# A nanobody against a Sphingobacterium KTSC domain-containing protein

## The starting interface

The starting design is a 117-residue nanobody that sits against a KTSC domain-containing protein from Sphingobacterium, using all three CDRs and part of its framework. All structures and binding effects are computed rather than measured, and may be mistaken.

Target: MKTLTFYDIAYEVDERYNDYAVFKLPSSNVDFCGHLPDEDKDTQNFFVQFKNGGTYLYRDIPNETVIEASKAESIGKFIRAEISGKYPSVKLEHKILTEVSVQNGN

Starting binder: EVQLVESGGGLVQPGGSLTLSCAASGFTFSDYYMAWYRQAPGKKRELVAYISTGGTARYMKSVKGRFTISRDNAKNSVYLQMNSLRAEDTAVYYCAAFGQIRPGYYWGQGTLVTVSS

The predicted pose of the binder on its target:
């Protein structure tokens, strides 16, 4: 079970997504984003986990777009403008990251 | 603070080999995804190879089978073994760590690889 820490809070990562590079930008509606380069293509898989919504997996995202997403001033606005509706996607029936509030002072 | 220092670049003939190294400090290396990017003059920076925290590697199409990315978490280092080098592999190669904190990526200063007879 992989665990990541963001702003001193620990999260467990669904094991199916252990190889994804995950990032968290300040946002009112986006909790996490993650990406994983495709084999044999210049594209990546990209997921978005919303705070009060679903979790979506996008395919065929250009490498440059993923870099721009990681630097976005507003990740939610970036996703709506540059990703949503432009690439194949599926809504997942599960969260990819789940908070683990354990033993912070060991 | 965060530092990524590449080494191993140089001049090599077509068909030759080089090993690039990147030493990292200033963060918990085992928790970061590492990558090599390259940029040829007048071109966009492109992903070459990527390695997850668990060691799973992925490659751009043009280098698959010729390049191997690896990591040594004990030495805080990532490597790129480049074999069967071609003129089109000529570029500045950058080590990158994908950061969980803004601005997203940490970059080294780059190491030049020139493939020329």
């Amino acid at each position: 079970m992989k665990t990541l820490t963001f702003y001193d809070i620990a999260y467990e990562v669904d094991e199916r997504y252990n190889d994804y590079a995950v990032f968290k930008l300040p946002s009112s509606n986006v909790d996490f984003c993650g990406h994983l380069p495709d084999e044999d293509k210049d594209t990546q898989n990209f997921f978005v986990q919303f705070k009060n919504g679903g979790t979506y997996l996008y395919r065929d995202i250009p490498n440059e777009t993923v870099i721009e997403a990681s630097k976005a001033e507003s990740i939610g606005k970036f996703i709506r403008a540059e990703i949503s509706g432009k690439y194949p996607s599926v809504k997942l029936e599960h969260k990819i990251l789940t908070e683990v509030s354990v033993q912070n002072g060991n | 603070e965060v530092q990524l220092v590449e080494s191993g670049g140089g001049l090599v003939q077509p068909g030759g080999s080089l090993t690039l190294s990147c030493a990292a400090s200033g963060f918990t290396f085992s928790d970061y995804y590492m990558a090599w990017y390259r940029q040829a003059p007048g071109k966009k920076r492109e992903l070459v190879a990527y390695i997850s925290t668990g060691g799973t590697a992925r490659y751009m199409k043009s280098v698959k089978g010729r390049f191997t990315i690896s990591r040594d978490n004990a030495k805080n280092s990532v490597y790129l073994q480049m074999n069967s080098l071609r003129a089109e592999d000529t570029a500045v190669y950058y080590c990158a760590a994908f950061g969980q904190i803004r601005p997203g990526y940490y970059w080294g200063q780059g190491t030049l690889v020139t493939v020329s007879s």

Numbering is sequential along each chain, not by an antibody scheme, and residues are the binder's unless marked as the target's.

In CDR1, Y33 hydrogen-bonds to target K2 and the target Y20 backbone. CDR2 residues Y50, T56 and R58 cover target D19, L36 and P37. In CDR3, F98 and Y105 flank target H35. Framework lysines K44 and K64 form salt bridges with the target's acidic side chains. Each trial modifies the best design so far, called the template.

## CDR3 and the neighbouring CDR2 surface

In trial 1, I101→N/Y105→W is predicted to enhance affinity. N101 hydrogen-bonds to the target T5 backbone, where isoleucine had no stable partner. W105 keeps tyrosine's packing against target H35 and I67 but leaves target S70, while P103 gains target F23. Either change could be responsible, and both enter the template.

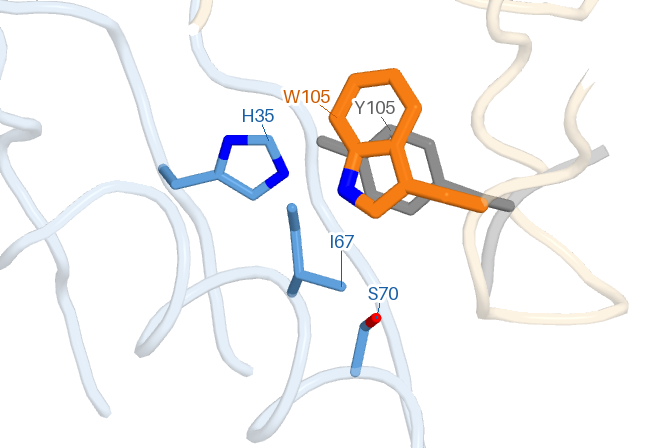
Y105→W beside target H35, I67 and S70, with the old side chain gray, the new one orange and target residues blue. Dashes in these pictures mark polar contacts in a single prediction; some don't hold up in repeat predictions, and the text doesn't count them.

For trial 2, R58→K/W105→I, the prediction in a word is worse. Position 58 trades its salt bridge with target E39 for one with target D19, which T56 releases. I105 touches target S70 instead of target H35 and I67, perhaps because it is too small to span them as a ring does.

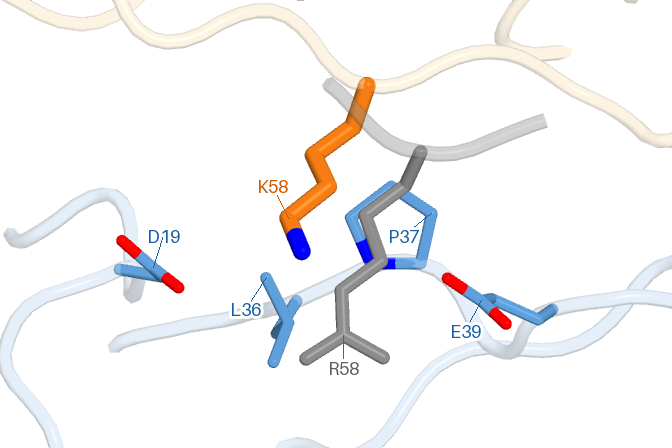
R58→K beside target D19, L36, P37 and E39.

Adopting F98→Y/N101→M in trial 3 would bring a predicted loss of binding. Y98 retains target A21 and F23 but loses target S70. M101 rests against target Y7, and the bond to the target T5 backbone passes to Q100. These modest shifts do not clearly explain the loss.

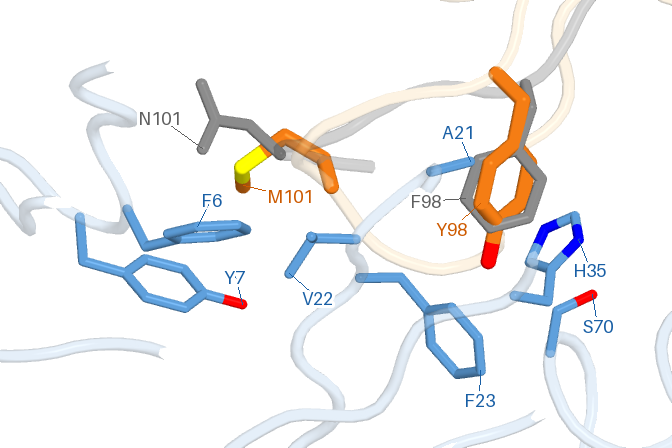
F98→Y/N101→M among target Y7, A21, F23 and S70.

Modelling places trial 4, S52→R/Q100→L, far below the template. S52 only grazes target D19, and Q100 lightly brushes target F6, F23 and nearby residues. The variant cannot be placed reliably, so its contacts are unknown. Arginine may be too bulky for serine's place.

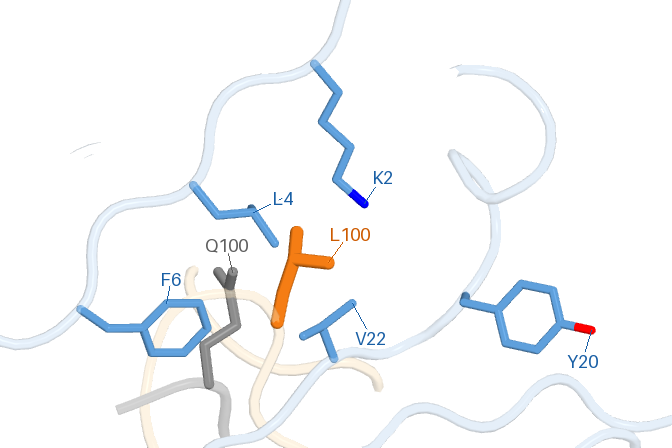
Q100→L near target L4, F6 and V22.

With R58→K/F98→Q in trial 5, predicted binding improves. K58 keeps arginine's packing against target L36, P37 and E39, without the salt bridge. Q98 leaves target A21 and S70, retains target F23 and hydrogen-bonds to target H35, which a phenylalanine side chain cannot do. Y59 and K61 add hydrogen bonds to target E39, D40 and D42, although N101 loses its bond to target T5. Both changes are carried forward.

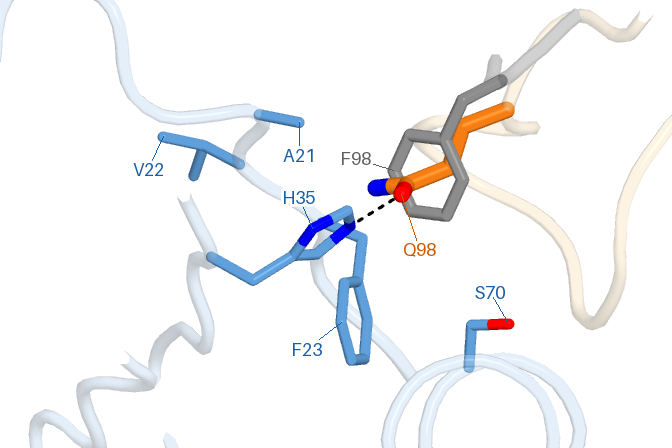
F98→Q beside target A21, F23, H35 and S70.

The binder bearing T56→R/Q98→W, in trial 6, is expected to engage far less tightly than the template. R56 replaces a hydrogen bond to target D19 with a salt bridge, while W98 abandons target F23 and H35 for target A21. The bonds from Y59 and K61 to target E39 and D40 also disappear, suggesting that the larger side chains shift the interface.

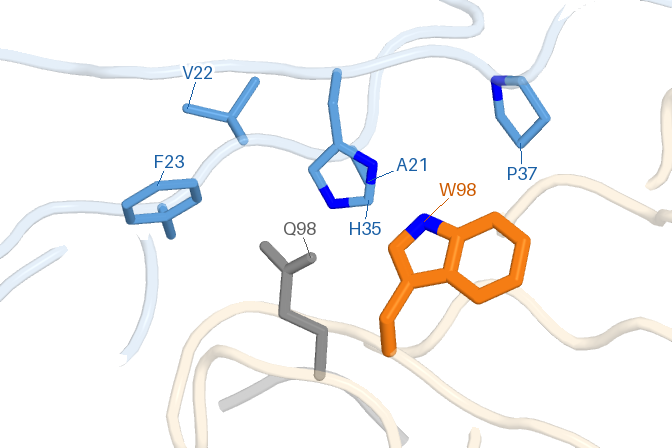
Q98→W beside target A21, F23 and H35.

In trial 7, Y50→R/Q98→Y sharply reduces predicted affinity, and no dependable binding geometry emerges. In the template, Y50 bonds to the backbone of target D19 and A21 and lies against target L36 and P37. Flexible, charged arginine probably substitutes poorly for that ring and hydroxyl, but the glutamine that bonds to target H35 is removed too.

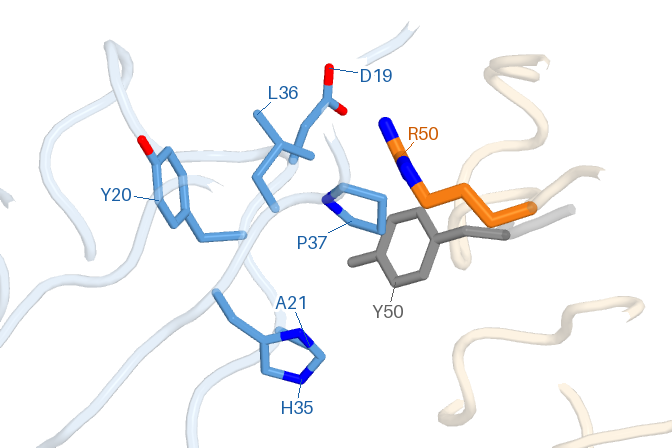
Y50→R beside target D19, A21, L36 and P37.

The computed verdict on trial 8, T53→V/Q98→F, is worse. Valine resembles threonine in shape but lacks its hydroxyl, and target K2 loses its hydrogen bonds to both position 53 and Y33. F98 touches target F23 and S70 but gives up target H35. Either polar loss could matter.

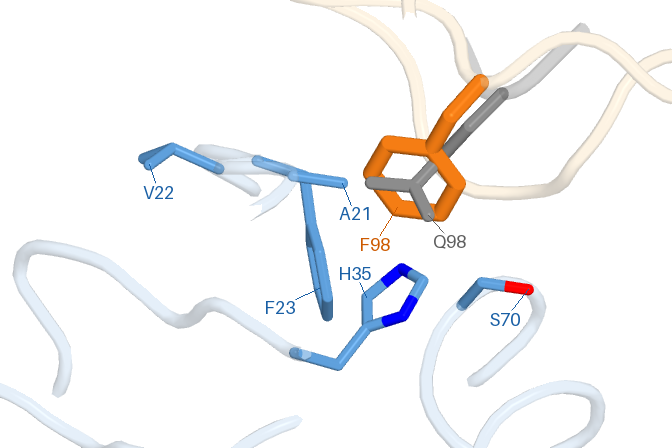
Q98→F beside target F23, H35 and S70.

## CDR2 and the target's acidic loops

Taking on K58→L/N101→G in trial 9 would cause a large predicted loss of binding. The template's K58 lies along target L36, P37 and E39, and its N101 against target F6 and Y7. The variant has no trustworthy placement. Removing a positive charge near an acidic loop and loosening CDR3 with glycine are both plausible costs.

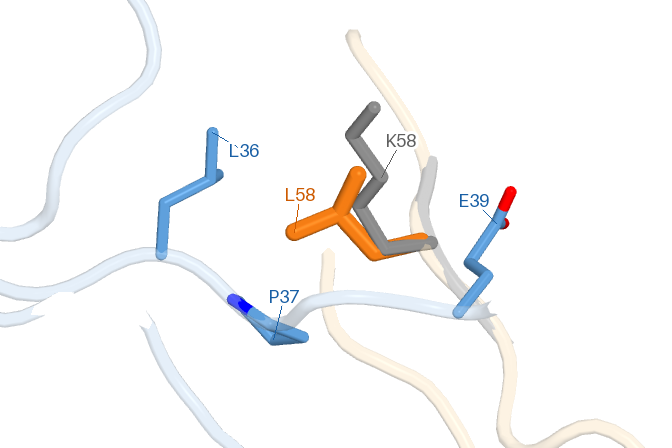
K58→L, laid onto the template's pose, beside target L36, P37 and E39.

Trial 10, S52→K/K58→N, ranks far below the template in the predictions. In this template S52 hydrogen-bonds to target D19, and K58 reaches target E39. The variant's contacts cannot be assigned with confidence. As in trial 4, a long cation at 52 accompanies a large loss, so fit may matter more there than complementary charge.

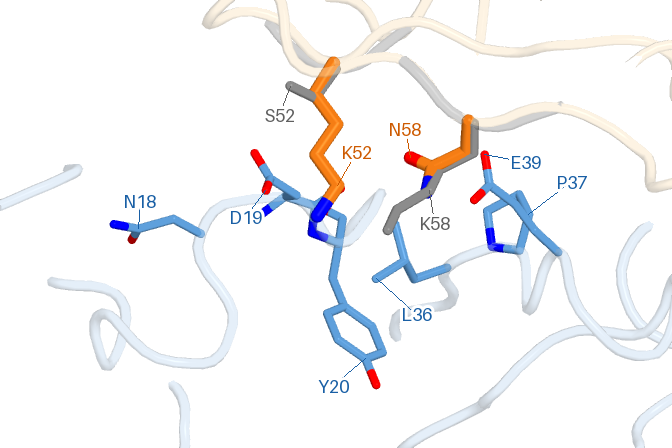
S52→K/K58→N, laid onto the template's pose, near target D19, L36, P37 and E39.

With T53→E/Y59→K in trial 11, modelled binding weakens. E53 turns the hydrogen bond with target K2 into a salt bridge, but K59 loses the backbone bond to target E39. K61 also loses its bond to target D40, and Q98 its packing against target H35. The new charge pair apparently does not compensate.

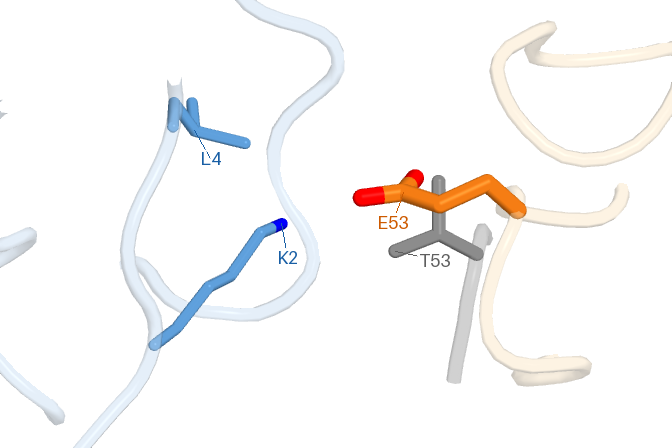
T53→E beside target K2 and L4.

Carrying Y50→H/A57→V, the trial 12 binder is predicted to hold the target far less tightly. H50 retains only target P37, losing the bonds to the backbone of target D19 and A21. V57, like alanine, merely skims target E39. The contacts suggest that histidine lacks tyrosine's reach, although that change is not tested alone.

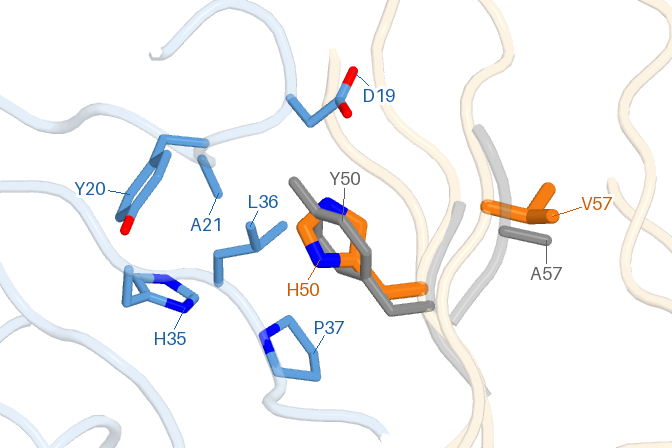
Y50→H/A57→V with target D19, A21, L36 and P37.

## CDR1 and CDR3 around target A21

In trial 13, Y33→H/Y59→N lowers predicted affinity. H33 keeps target A21 but loses tyrosine's contacts with target K2 and Y20. N59 loses the backbone bond to target E39, and K61 its bond to target D40. Both replacements of Y59 show this pattern, so its ring may help position the backbone.

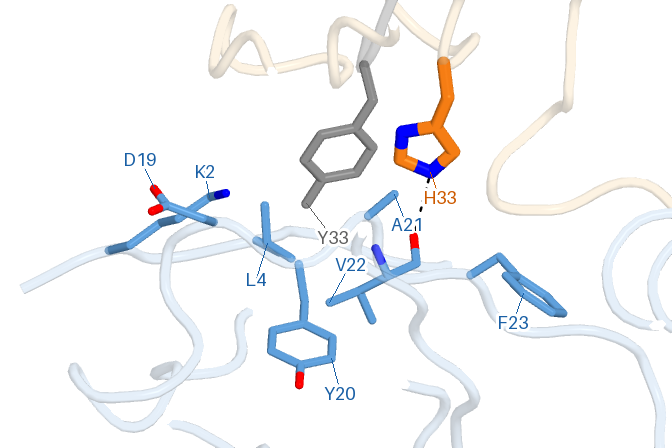
Y33→H beside target K2, Y20 and A21.

For trial 14, Q98→F/N101→L, the one-word prediction is worse. F98 packs broadly against target A21, F23, H35 and S70, but glutamine's hydrogen bond is gone and Y50 loses its hold on target A21. L101 keeps target F6 and loses target Y7. Wider nonpolar contact seems a poor exchange for these polar interactions.

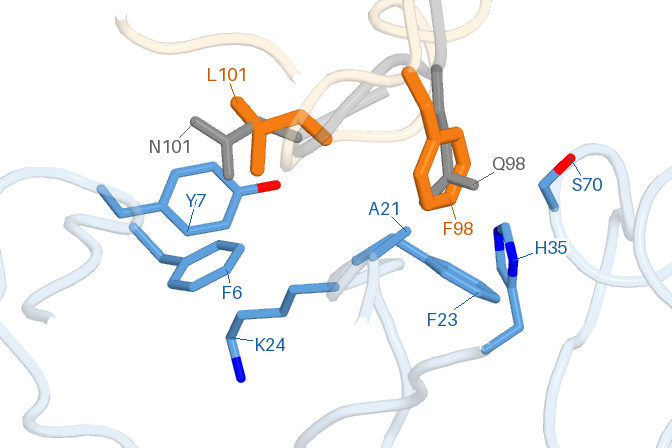
Q98→F/N101→L among target F6, Y7, A21, F23 and H35.

Adopting Y33→F/N101→L in trial 15 would leave predicted binding about unchanged, and the template stays. F33 keeps only target A21, L101 scarcely reaches target F6 and Y7, and Q98 loses its packing against target H35. The hydrogen bonds of Y33 therefore appear dispensable. Tolerance of L101 here also points tentatively to F98 as the liability in trial 14.

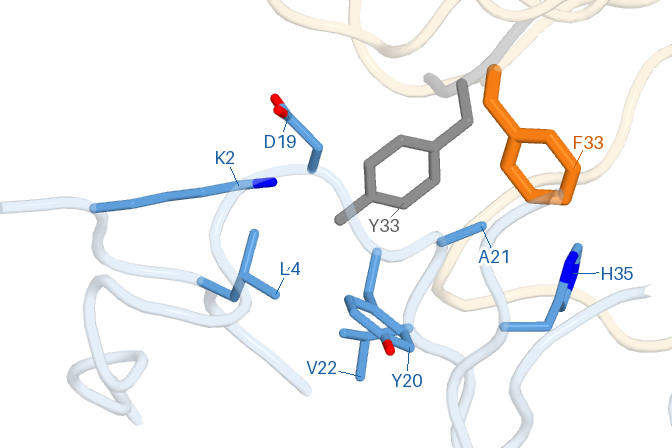
Y33→F beside target K2, Y20 and A21.

Modelling places trial 16, Y33→P/G99→N, far above the template, and both changes are kept. Of tyrosine's partners, P33 retains only target A21, while N99, like glycine, just brushes target F23. Q98 gains target S70, and K61 loses its bond to target D40. These contacts do not explain so large a gain. Adding proline and removing glycine might stiffen the loops in a favourable shape.

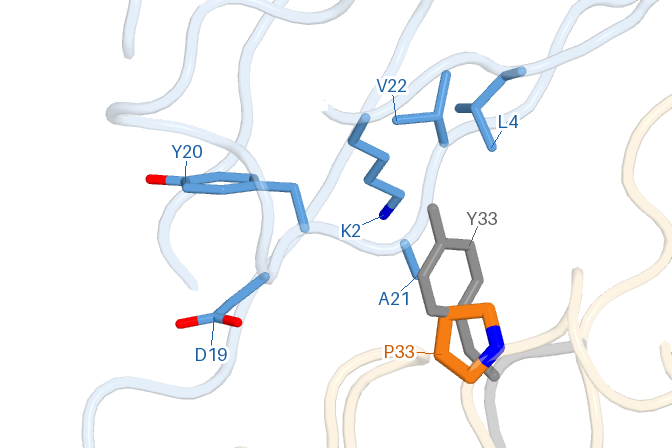
Y33→P beside target K2, Y20 and A21.

## The complete interface

The best design comes from trial 16 and carries Y33→P/R58→K/F98→Q/G99→N/I101→N/Y105→W. Its interface is modelled with confidence, and it is predicted to bind far better than the starting design.

Final binder: EVQLVESGGGLVQPGGSLTLSCAASGFTFSDYPMAWYRQAPGKKRELVAYISTGGTAKYMKSVKGRFTISRDNAKNSVYLQMNSLRAEDTAVYYCAAQNQNRPGWYWGQGTLVTVSS

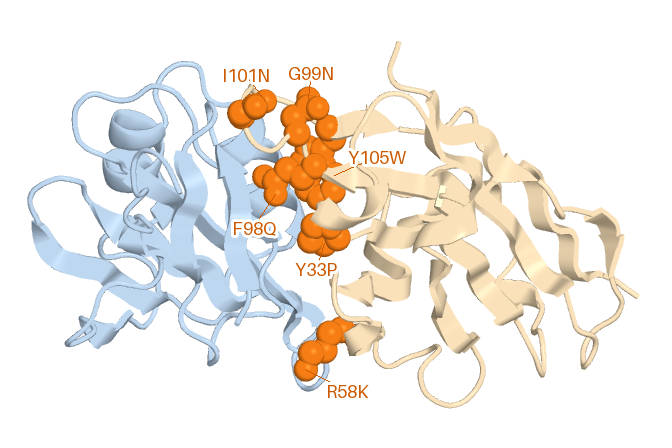
The final complex, with the target pale blue, the binder pale orange and side chains that differ from the start as orange spheres.

Because every trial pairs two changes, preferences at single positions are inferences. In CDR2, the predictions favour tyrosine at 50, covering target L36 and P37 while bonding to the backbone of target D19 and A21. They favour small hydroxyl side chains at 52 and 56 for target D19, and at 53 for target K2. K58, Y59, K61 and K64 line the acidic stretch from target E39 to D42, and Y37, K44 and L47 meet the target's helix.

In CDR3, the favoured arrangement has glutamine at 98 bonding to target H35, asparagine at 101 beside target Y7, and a broad aromatic at 105 across target H35 and I67. Proline at 33, against target A21, is favoured together with asparagine at 99.

The predictions disfavour long cations at 50, 52 or 56 despite the nearby target D19, as well as a shorter ring at 50, aromatics in place of Q98, leucine or asparagine at 58, and lysine or asparagine at 59. Overall, they favour well-fitted hydrogen bonds over added bulk or extra salt bridges.